Interviewer: What is the target here?

Designer: It is the ATP-binding protein of an iron complex transport system from Robiginitalea, and the sequence shown may be only one domain of it. Proteins of this family use ATP to power transport across a membrane. Target sequence: MNSKDQIPAPHPQDNILLNATKLRIGYSKPELELGPRQGLDFELQSGSLTAIIGINGVGKSTLLRTLAGLQPALGGVVKILGNESDTLSARQQARQLSVVLTNPPASRNLSVRDLIALGRHPYTNWLGQLSALDEQCIADALKLTALESLAQHPCHSLSDGQLQRVLIARALAQQTPLVLLDEPTSHLDLHHKVRILKLLRDISRQPGKAVVFTTHEIDLALQLCTHMLVLFPDNYAFGTPQELIKSKVLESLFPSDSVTFDTVLQRFNIS

Interviewer: And the site, and the binder that starts there?

Designer: The site is mostly helical. One stretch offers Leu190, His191, Val194, Arg195, Lys198, Arg201 and Arg205, so greasy patches sit among basic side chains. A second offers Asp219, Leu220, Gln223 and Leu224. The binder is a nanobody, numbered sequentially along the chain rather than by an antibody scheme. Starting binder sequence: DVQLVESGGGLVQPGGSLRLSCAASESITSDDIMAWYRQGPGEQRELVAVIFGGGYGIYADSVKGRFTISRDNAKNMVYLLMSNLRPEDTAVYYCNRFDGGPWGQGTQVTVSS

Predicted complex (target, then binder):
Amino acid sequence: MNSKDQIPAPHPQDNILLNATKLRIGYSKPELELGPRQGLDFELQSGSLTAIIGINGVGKSTLLRTLAGLQPALGGVVKILGNESDTLSARQQARQLSVVLTNPPASRNLSVRDLIALGRHPYTNWLGQLSALDEQCIADALKLTALESLAQHPCHSLSDGQLQRVLIARALAQQTPLVLLDEPTSHLDLHHKVRILKLLRDISRQPGKAVVFTTHEIDLALQLCTHMLVLFPDNYAFGTPQELIKSKVLESLFPSDSVTFDTVLQRFNIS
Amino acid sequence: DVQLVESGGGLVQPGGSLRLSCAASESITSDDIMAWYRQGPGEQRELVAVIFGGGYGIYADSVKGRFTISRDNAKNMVYLLMSNLRPEDTAVYYCNRFDGGPWGQGTQVTVSS
């Protein structure tokens, strides 16, 4: 019989920005495994916008934090640009991924511009001085998020939707291939919710970018995302919205007989 | 960079219906999120409805169940079917790309007995 080696992935940086192999998530103290016991296998490609969806408590935020290296995996491997994420220093990781969490930082007294400038920390010298490139990155982030007119305002004066755009702009200033967001539209009104999701789509279309976020907005994710990761207590599904509609996996999120998914209108019906 | 022309407004009695139309000067693609807004007397412009490229619409609470947004990308048109109109629906209605500008002239809807 032939000598079997695992064939190494050729040139992982070509289009694949993140690879998860047999990824198991949860907690070790106390022990609580979330999601599929066999682990998750998926890839995040350049240009992708991926929604992580599922019922509350299924492990969406745990999965996001594990991909971000903020929480240890229970098993399996996460590779970012071909490098195992647990082997990266904090500074190296901060150049490869950026994270937007649900809680705003204690720095709400900073101006919008100054909060965004914190995203340049992985690149600043020991004196904390911003280079001309850093200034350009901050300006570009302000422009993409439409925050230029607010740049000198203190962050505490902003609406929740405006502050959310500032946090996204800080992540953009970090100039990482991966952007991970935990419930970026939570507690926002309709206008800001659509604005944030449209912004995430625009970011994901930048060269060499992939965006991943957790959400309970299944209908909006179907409209705007390139991919969806559906997390169940003991299983998962990963694919395009069309693949997931065709497989009818989204209907299993609502086990009531009174709730169906209309494949023509791409929406849930309650009967 | 897209000019939008709203039409179809008018005077209508409470409980009546109107269909607003929006003609775009340039192509509307499946990537474009389109919206209707309205501005009442002395009020700020507010979002009424949003429609995504595949025809999925979402609505402000004040109009949900009474208004229907639709689009025809081949004709570069967006529509707002308004039914069961109330006096508080009186406003100038505007169409645009979501978070787009500049604004057109709008179309006046007046609901009074």

Interviewer: How are the mutants judged?

Designer: By computation alone: the complexes are predicted structures, and each outcome comes from how those predictions score, not from a measurement. Whether any of these nanobodies really binds is unknown.

Interviewer: The first mutant carries isoleucine 33 to leucine, tyrosine 56 to arginine and phenylalanine 98 to alanine. What do the old residues do?

Designer: In CDR1, the binder's Ile33 lies against target Val194 and Lys198. In CDR2, Tyr56 hydrogen-bonds to Asp219 and also touches Gln223 and Arg267. In CDR3, Phe98 covers His191, Val194 and Arg195. The triple mutant scores far below the starting design, which remains the current lead. Its modelled pose is too uncertain to read new contacts. Alanine's much smaller hydrophobic surface at 98 may contribute, but the three mutations can't be separated.

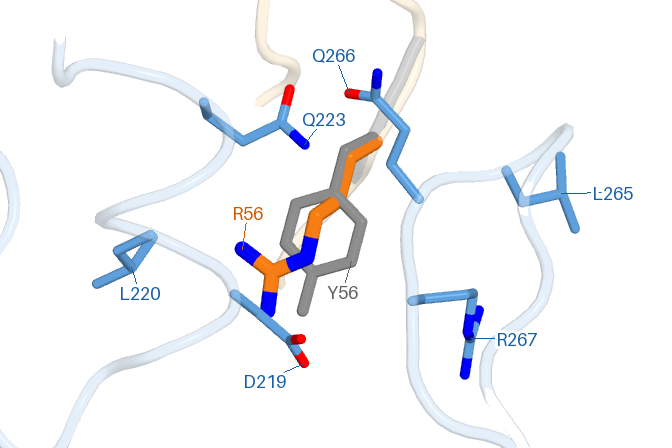
Tyrosine 56 to arginine, with the old side chain gray, the new one orange and target residues blue, including Asp219, Gln223 and Arg267; the mutant is laid onto the earlier pose. Throughout, dashed lines are the polar contacts of just the one model drawn; the description keeps to bonds found in a majority of the models.

Interviewer: Next, glycine 57 to alanine, alone.

Designer: Gly57 is in CDR2, beside Tyr56, and has no steady contact with the target. The mutation is predicted to be damaging, so the lead stands. Ala57 makes no steady contact either, but neighboring Tyr56 loses its hydrogen bond to Asp219. Perhaps the loop relies on glycine's unusual backbone freedom.

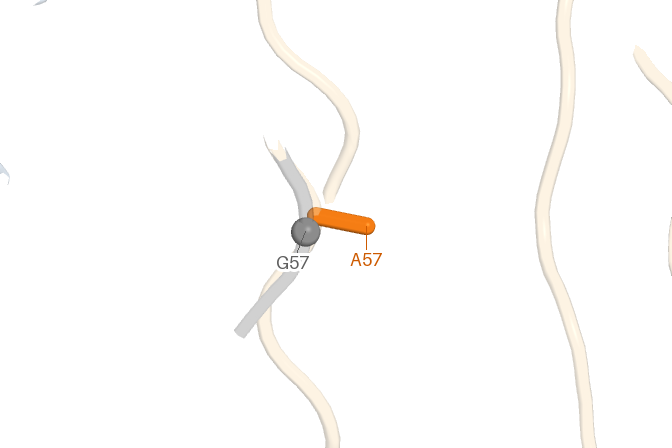
Glycine 57 to alanine in CDR2, with no target residue close enough to be drawn.

Interviewer: Then aspartate 31 to glutamate, phenylalanine 52 to leucine and tyrosine 56 to phenylalanine, together.

Designer: Asp31, in CDR1, bonds to Arg201 through its backbone and forms a salt bridge with Arg205. Phe52, in CDR2, lies over Val194, Leu220, Gln223 and Leu224. Tyr56 has the contacts already described. Together the changes are expected to hurt, and the starting design still leads. The new contacts can't be read with confidence. One possible factor is that leucine at 52 is smaller than phenylalanine and lacks its aromatic ring.

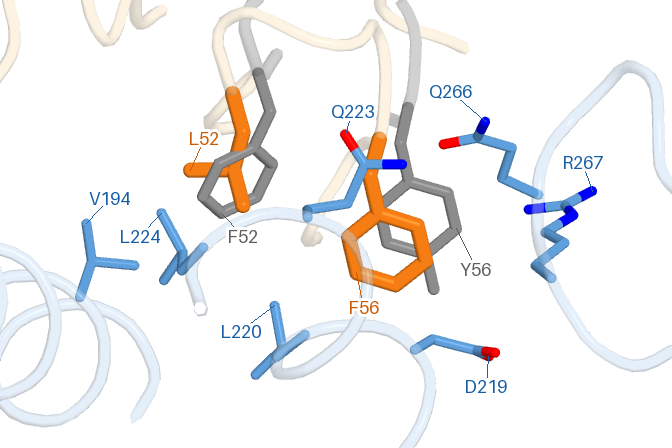
Tyrosine 56 to phenylalanine and phenylalanine 52 to leucine, near target Val194, Asp219, Leu220, Gln223 and Leu224.

Interviewer: What about isoleucine 33 to asparagine, phenylalanine 52 to tryptophan and aspartate 99 to threonine?

Designer: Ile33 and Phe52 hold the greasy contacts we've covered. Asp99, in CDR3, hydrogen-bonds to His191 and pairs its charge with Arg195. This mutant falls far below the lead, which doesn't change, and its pose is again unreliable. Threonine has no charge to offer Arg195, a likely part of the loss, though the other two mutations may matter as well.

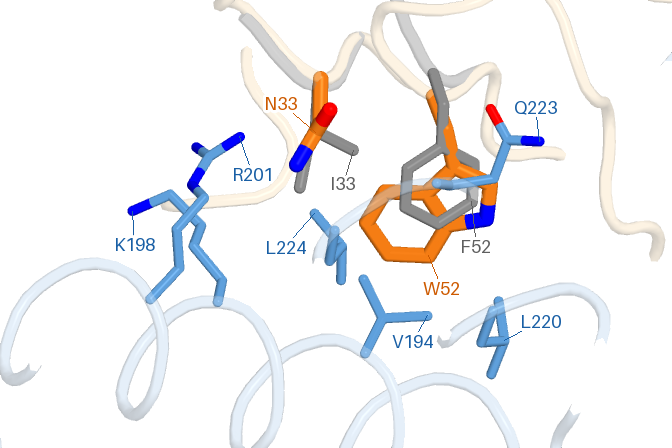
Phenylalanine 52 to tryptophan and isoleucine 33 to asparagine, laid onto the earlier pose near target Val194, Lys198, Arg201, Leu220 and Leu224.

Interviewer: Now a single mutation, tyrosine 56 to asparagine.

Designer: It replaces the tyrosine that bonds to Asp219 and touches Gln223 and Arg267. Asn56 scores above the starting design and becomes the current lead. Its side chain now hydrogen-bonds to the backbone of Phe268. Elsewhere, Ile33 reaches Arg201 and Val50 reaches Val194, while Phe52 lets go of Leu220 and Gln223. With contacts both gained and lost, the list doesn't clearly explain the improvement.

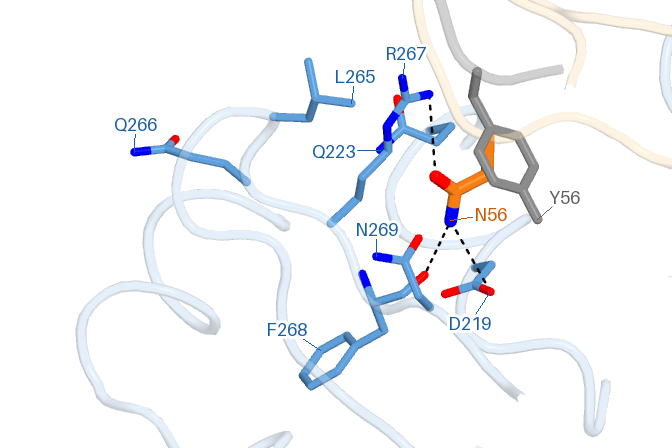
Tyrosine 56 to asparagine, near target Asp219, Gln223, Arg267 and Phe268.

Interviewer: With Asn56 in place, valine 50 to serine?

Designer: Val50, in CDR2, rests on Val194. Serine there is predicted to destabilize the complex, so the Asn56 design stays in front. Ser50 still touches Val194, and the backbone of Phe52 gains a hydrogen bond to Gln223. The likely cost is a small polar side chain facing a hydrophobic one.

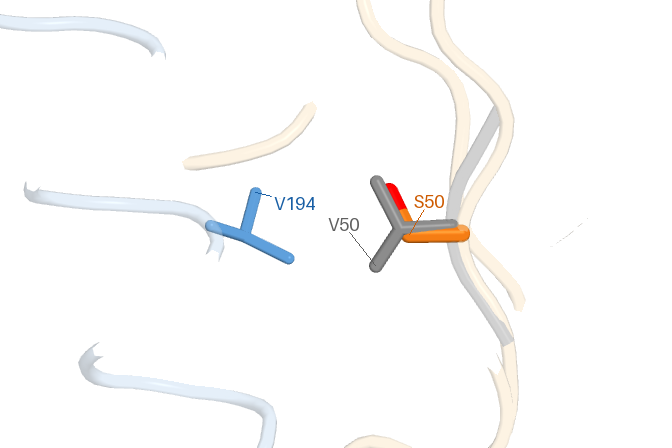
Valine 50 to serine, facing target Val194.

Interviewer: Aspartate 31 to asparagine, on its own?

Designer: This tests the residue that holds Arg201 through its backbone and Arg205 through its charge. The mutant scores below the lead and isn't carried forward. Asn31 keeps the backbone bond and still hydrogen-bonds to Arg205, and Asn56 picks up contact with Gln223. What disappears is the negative charge opposite Arg205, which plausibly accounts for the drop.

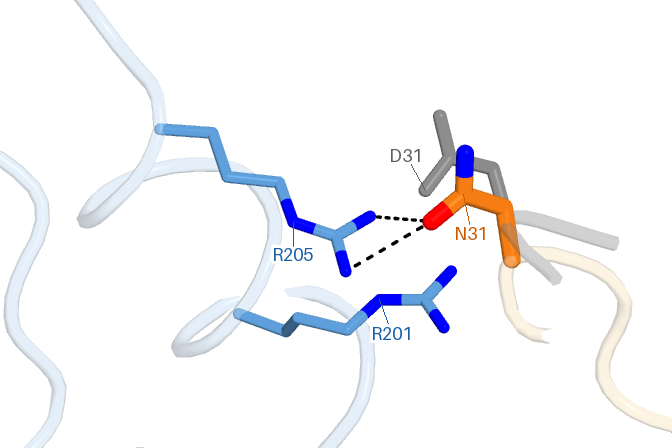
Aspartate 31 to asparagine, near target Arg201 and Arg205.

Interviewer: The same mutation returns with isoleucine 58 to asparagine and phenylalanine 98 to tryptophan.

Designer: Ile58, at the end of CDR2, touches Leu190 and Leu220, and Phe98 covers His191, Val194 and Arg195. The combination is predicted to be severely damaging, and the lead holds. No trustworthy pose emerges. Losing the charge at 31 probably contributes, since that change alone also scores lower; the shares of the other two remain unknown.

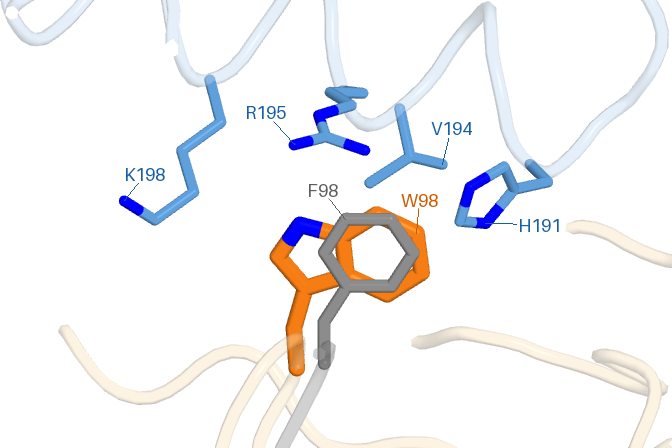
Phenylalanine 98 to tryptophan, near target His191, Val194, Arg195 and Lys198.

Interviewer: Asparagine 56 back to tyrosine, with isoleucine 58 to glutamine and aspartate 99 to glycine?

Designer: In the lead, Asn56 bonds to the backbone of Phe268, Ile58 meets the two leucines, and Asp99 engages His191 and Arg195. The triple mutant is expected to hurt, so nothing is carried forward. Tyr56 touches Asp219, Gln223 and Arg267 again, and Gln58 keeps both leucines. Phe52 regains Leu220 and Gln223, but Gly99 has no steady contact. The missing acidic side chain at 99 is a reasonable suspect, not a proven one.

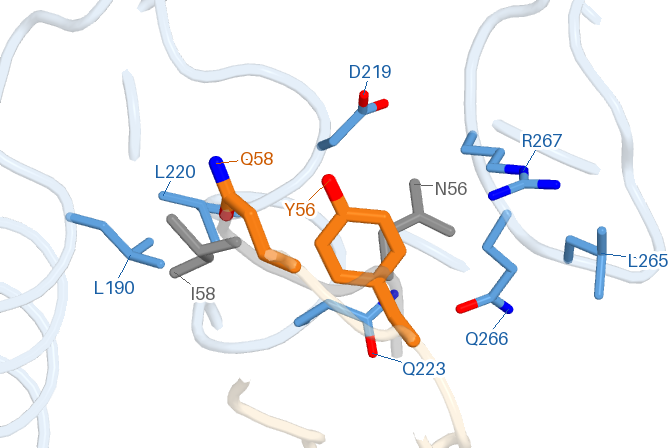
Asparagine 56 to tyrosine and isoleucine 58 to glutamine, near target Leu190, Asp219, Leu220, Gln223 and Arg267.

Interviewer: And aspartate 99 to glutamate?

Designer: The starting point is the same pair of contacts, a hydrogen bond to His191 and a salt bridge with Arg195. Glutamate is predicted to be advantageous, and it joins Asn56 in the new current lead. Both contacts survive, so the contact list doesn't say why the longer acid scores higher; it shows only that the charge pairing is kept.

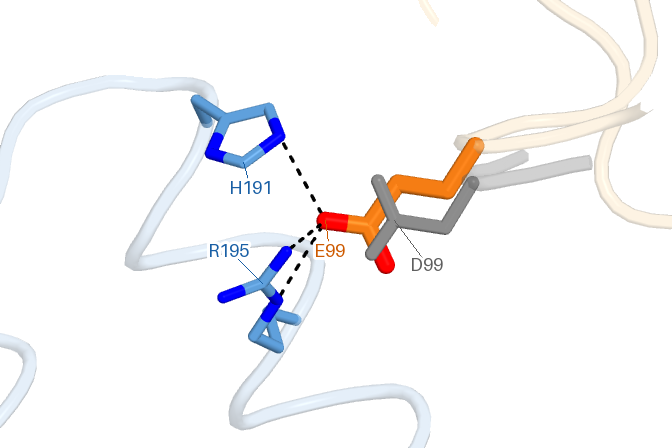
Aspartate 99 to glutamate, near target His191 and Arg195.

Interviewer: What if the charge is reversed, glutamate 99 to arginine?

Designer: Glu99 is the residue bonded to His191 and Arg195. Arginine scores far below the lead, which keeps its glutamate. Arg99 still lies against both target residues, but its positive charge now sits close to that of Arg195. Repulsion between them is the probable reason.

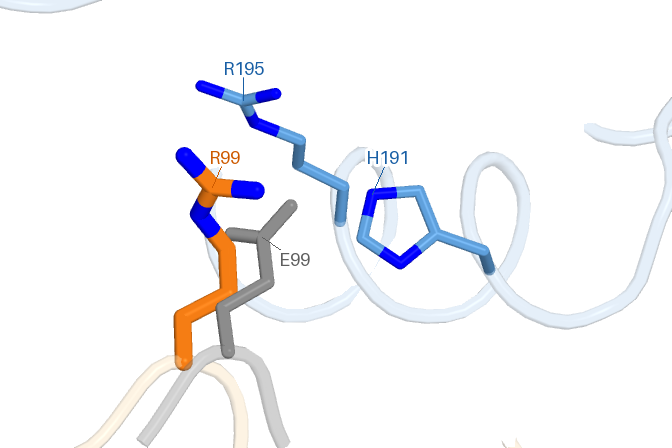
Glutamate 99 to arginine, near target His191 and Arg195.

Interviewer: Then threonine 29 to serine, aspartate 31 to isoleucine and asparagine 56 to tyrosine.

Designer: Thr29, in CDR1, has no steady contact. Asp31 holds the two arginines, and in this lead Asn56 bonds to Gln223 through its backbone. The mutant is predicted to destabilize the complex strongly, leaving the lead in place. The whole pose shifts. Tyr56 gains a wide set of contacts, including a hydrogen bond to Asp219, and the binder's Asp32 pairs with Arg201. Ile31 touches nothing steadily, and it can't replace the lost charge, which may outweigh those gains.

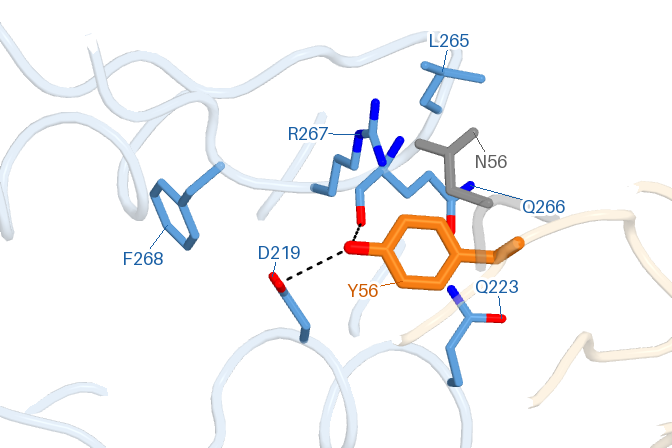
Asparagine 56 to tyrosine, near target Asp219, Gln223, Gln266 and Arg267, with the old binder laid onto the new pose.

Interviewer: Serine 30 to glycine, isoleucine 33 to glutamine and glycine 54 to phenylalanine?

Designer: Ser30 only grazes Arg201, Ile33 sits on Lys198 and Arg201, and Gly54, in CDR2, has no steady contact. The outcome is a large predicted loss, and the lead is unchanged. Phe54 finds Gln266, while Gln33 keeps Lys198 alone and Gly30 touches nothing steadily. Swapping a hydrophobic side chain for a polar one at 33 may be part of it, but the trio isn't separated.

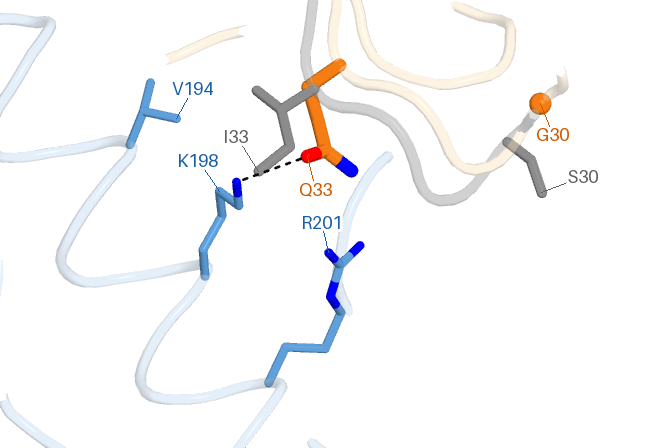
Isoleucine 33 to glutamine and serine 30 to glycine, near target Val194, Lys198 and Arg201.

Interviewer: Glycine 57 again, this time to proline.

Designer: In this lead Gly57 makes only slight contact with Gln223. Proline is predicted to be highly damaging, and glycine stays. That happens even though Pro57 gains a backbone hydrogen bond to Gln223. Proline is rigid where glycine is flexible, so a strained loop is a plausible explanation.

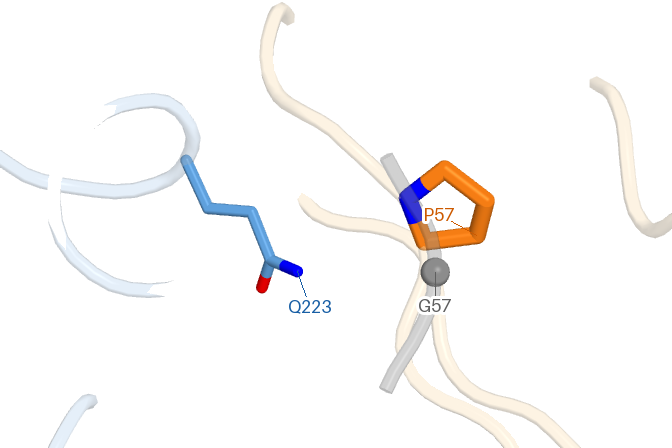
Glycine 57 to proline, near target Gln223.

Interviewer: Asparagine 56 to lysine?

Designer: Asn56 contributes its backbone bond to Gln223. Lysine scores below it, so asparagine remains. Yet Lys56 keeps that bond and adds a salt bridge with Asp219. The contacts don't explain the drop; an added salt bridge evidently doesn't guarantee a better prediction.

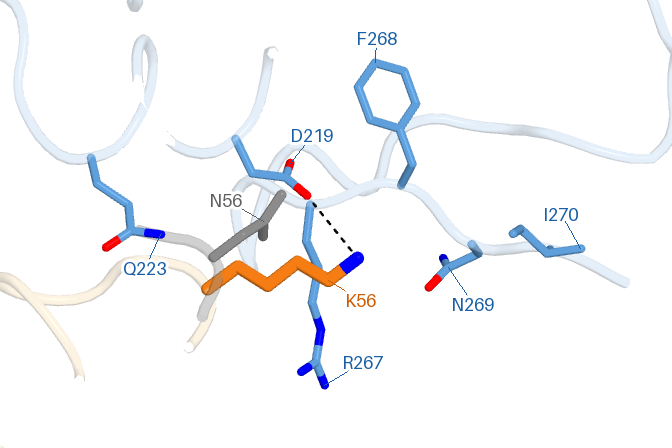
Asparagine 56 to lysine, near target Asp219, Gln223, Arg267 and Phe268.

Interviewer: Aspartate 31 to glutamate, glycine 55 to serine and phenylalanine 98 to proline?

Designer: Asp31 grips Arg201 and Arg205, Gly55 brushes Gln223 from CDR2, and Phe98 covers its three target residues. Together these mutations are expected to hurt badly, and the lead survives. Glu31 keeps both arginine contacts, and Ser55 merely brushes Gln266. Pro98 retains only Val194, Phe52 loses Val194, and Glu99 loses its bond to His191. Giving up the aromatic ring at 98 is a likely contributor.

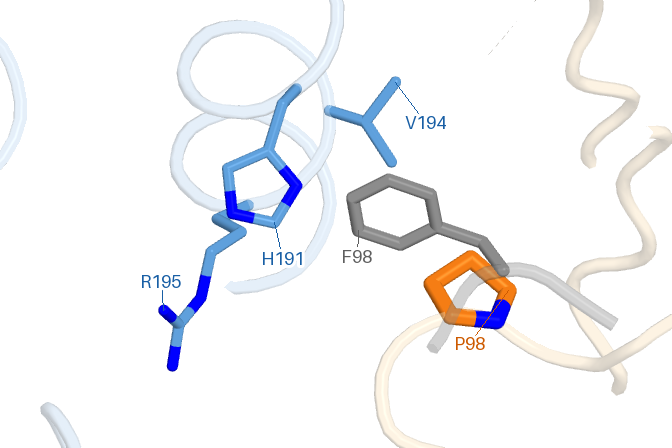
Phenylalanine 98 to proline, near target His191, Val194 and Arg195.

Interviewer: Threonine 29 to serine, asparagine 56 to tyrosine and isoleucine 58 to aspartate?

Designer: Thr29 makes no steady contact, Asn56 has its backbone bond to Gln223, and Ile58 rests on Leu190 and Leu220. This mutant is predicted to stabilize the complex relative to the lead and replaces it. Tyr56 now hydrogen-bonds to Lys193 and Glu217 and touches Leu197, Asp219, Leu220 and Gln223. Asp58 keeps Leu190 and forms a salt bridge with Lys193, though it sits near the like charge of Glu217. Ile33 trades Arg201 for Val194, while Ser29 still has no steady contact. The new charge pairing probably helps, but no single mutation can claim the gain.

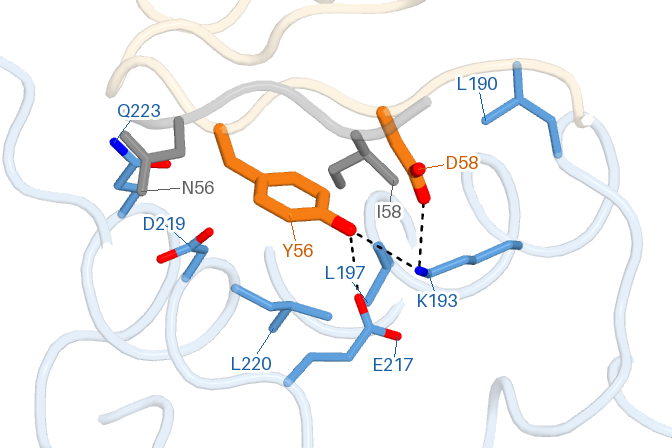
Asparagine 56 to tyrosine and isoleucine 58 to aspartate, near target Leu190, Lys193, Leu197, Glu217, Asp219 and Gln223.

Interviewer: So which design finishes on top?

Designer: That last one, which scores far above the starting design. It differs from the start by Ser29, Asp58 and Glu99, since position 56 is tyrosine once more. Final binder sequence: DVQLVESGGGLVQPGGSLRLSCAASESISSDDIMAWYRQGPGEQRELVAVIFGGGYGDYADSVKGRFTISRDNAKNMVYLLMSNLRPEDTAVYYCNRFEGGPWGQGTQVTVSS

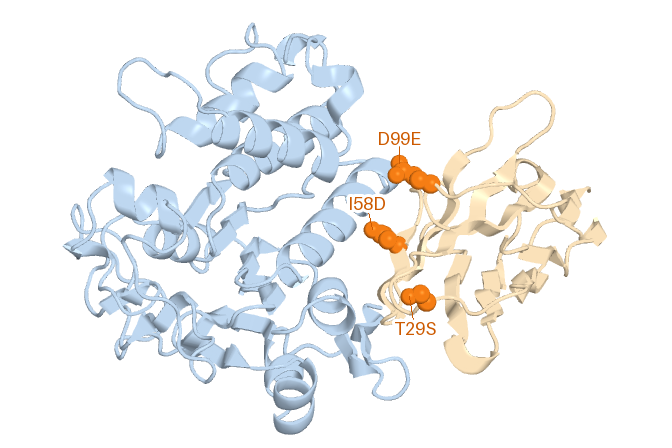
The whole final complex, with the target pale blue, the binder pale orange and the side chains that differ from the start shown as orange spheres.

Interviewer: What does this target want from a binder?

Designer: The predictions favor acids facing its basic residues. At 99, glutamate scores above aspartate, and arginine falls far below. At 31, aspartate pairs with Arg205, and even asparagine costs something. Glutamate at 31 was tried only in company, so it stays unsettled.

Interviewer: And the greasy patches?

Designer: They favor hydrophobic side chains: isoleucine at 33, valine at 50, and phenylalanine at 52 and 98. Only the case for valine over serine rests on a single mutation; the others were changed in groups. Leu47, a framework residue against Leu190 and His191, was never varied.

Interviewer: That leaves the rest of CDR2.

Designer: Glycine is favored at 57, where both alanine and proline score lower. Position 56 depends on its surroundings: asparagine beats tyrosine in the starting design, yet tyrosine sits in the best one beside Asp58. That aspartate looks promising facing Lys193, but it was never tested alone. What to avoid, by these predictions, is positive charge near Arg195, loss of the acids at 31 and 99, and a stiffened loop at 57. New contacts alone are a poor guide, as Lys56 and Pro57 both show.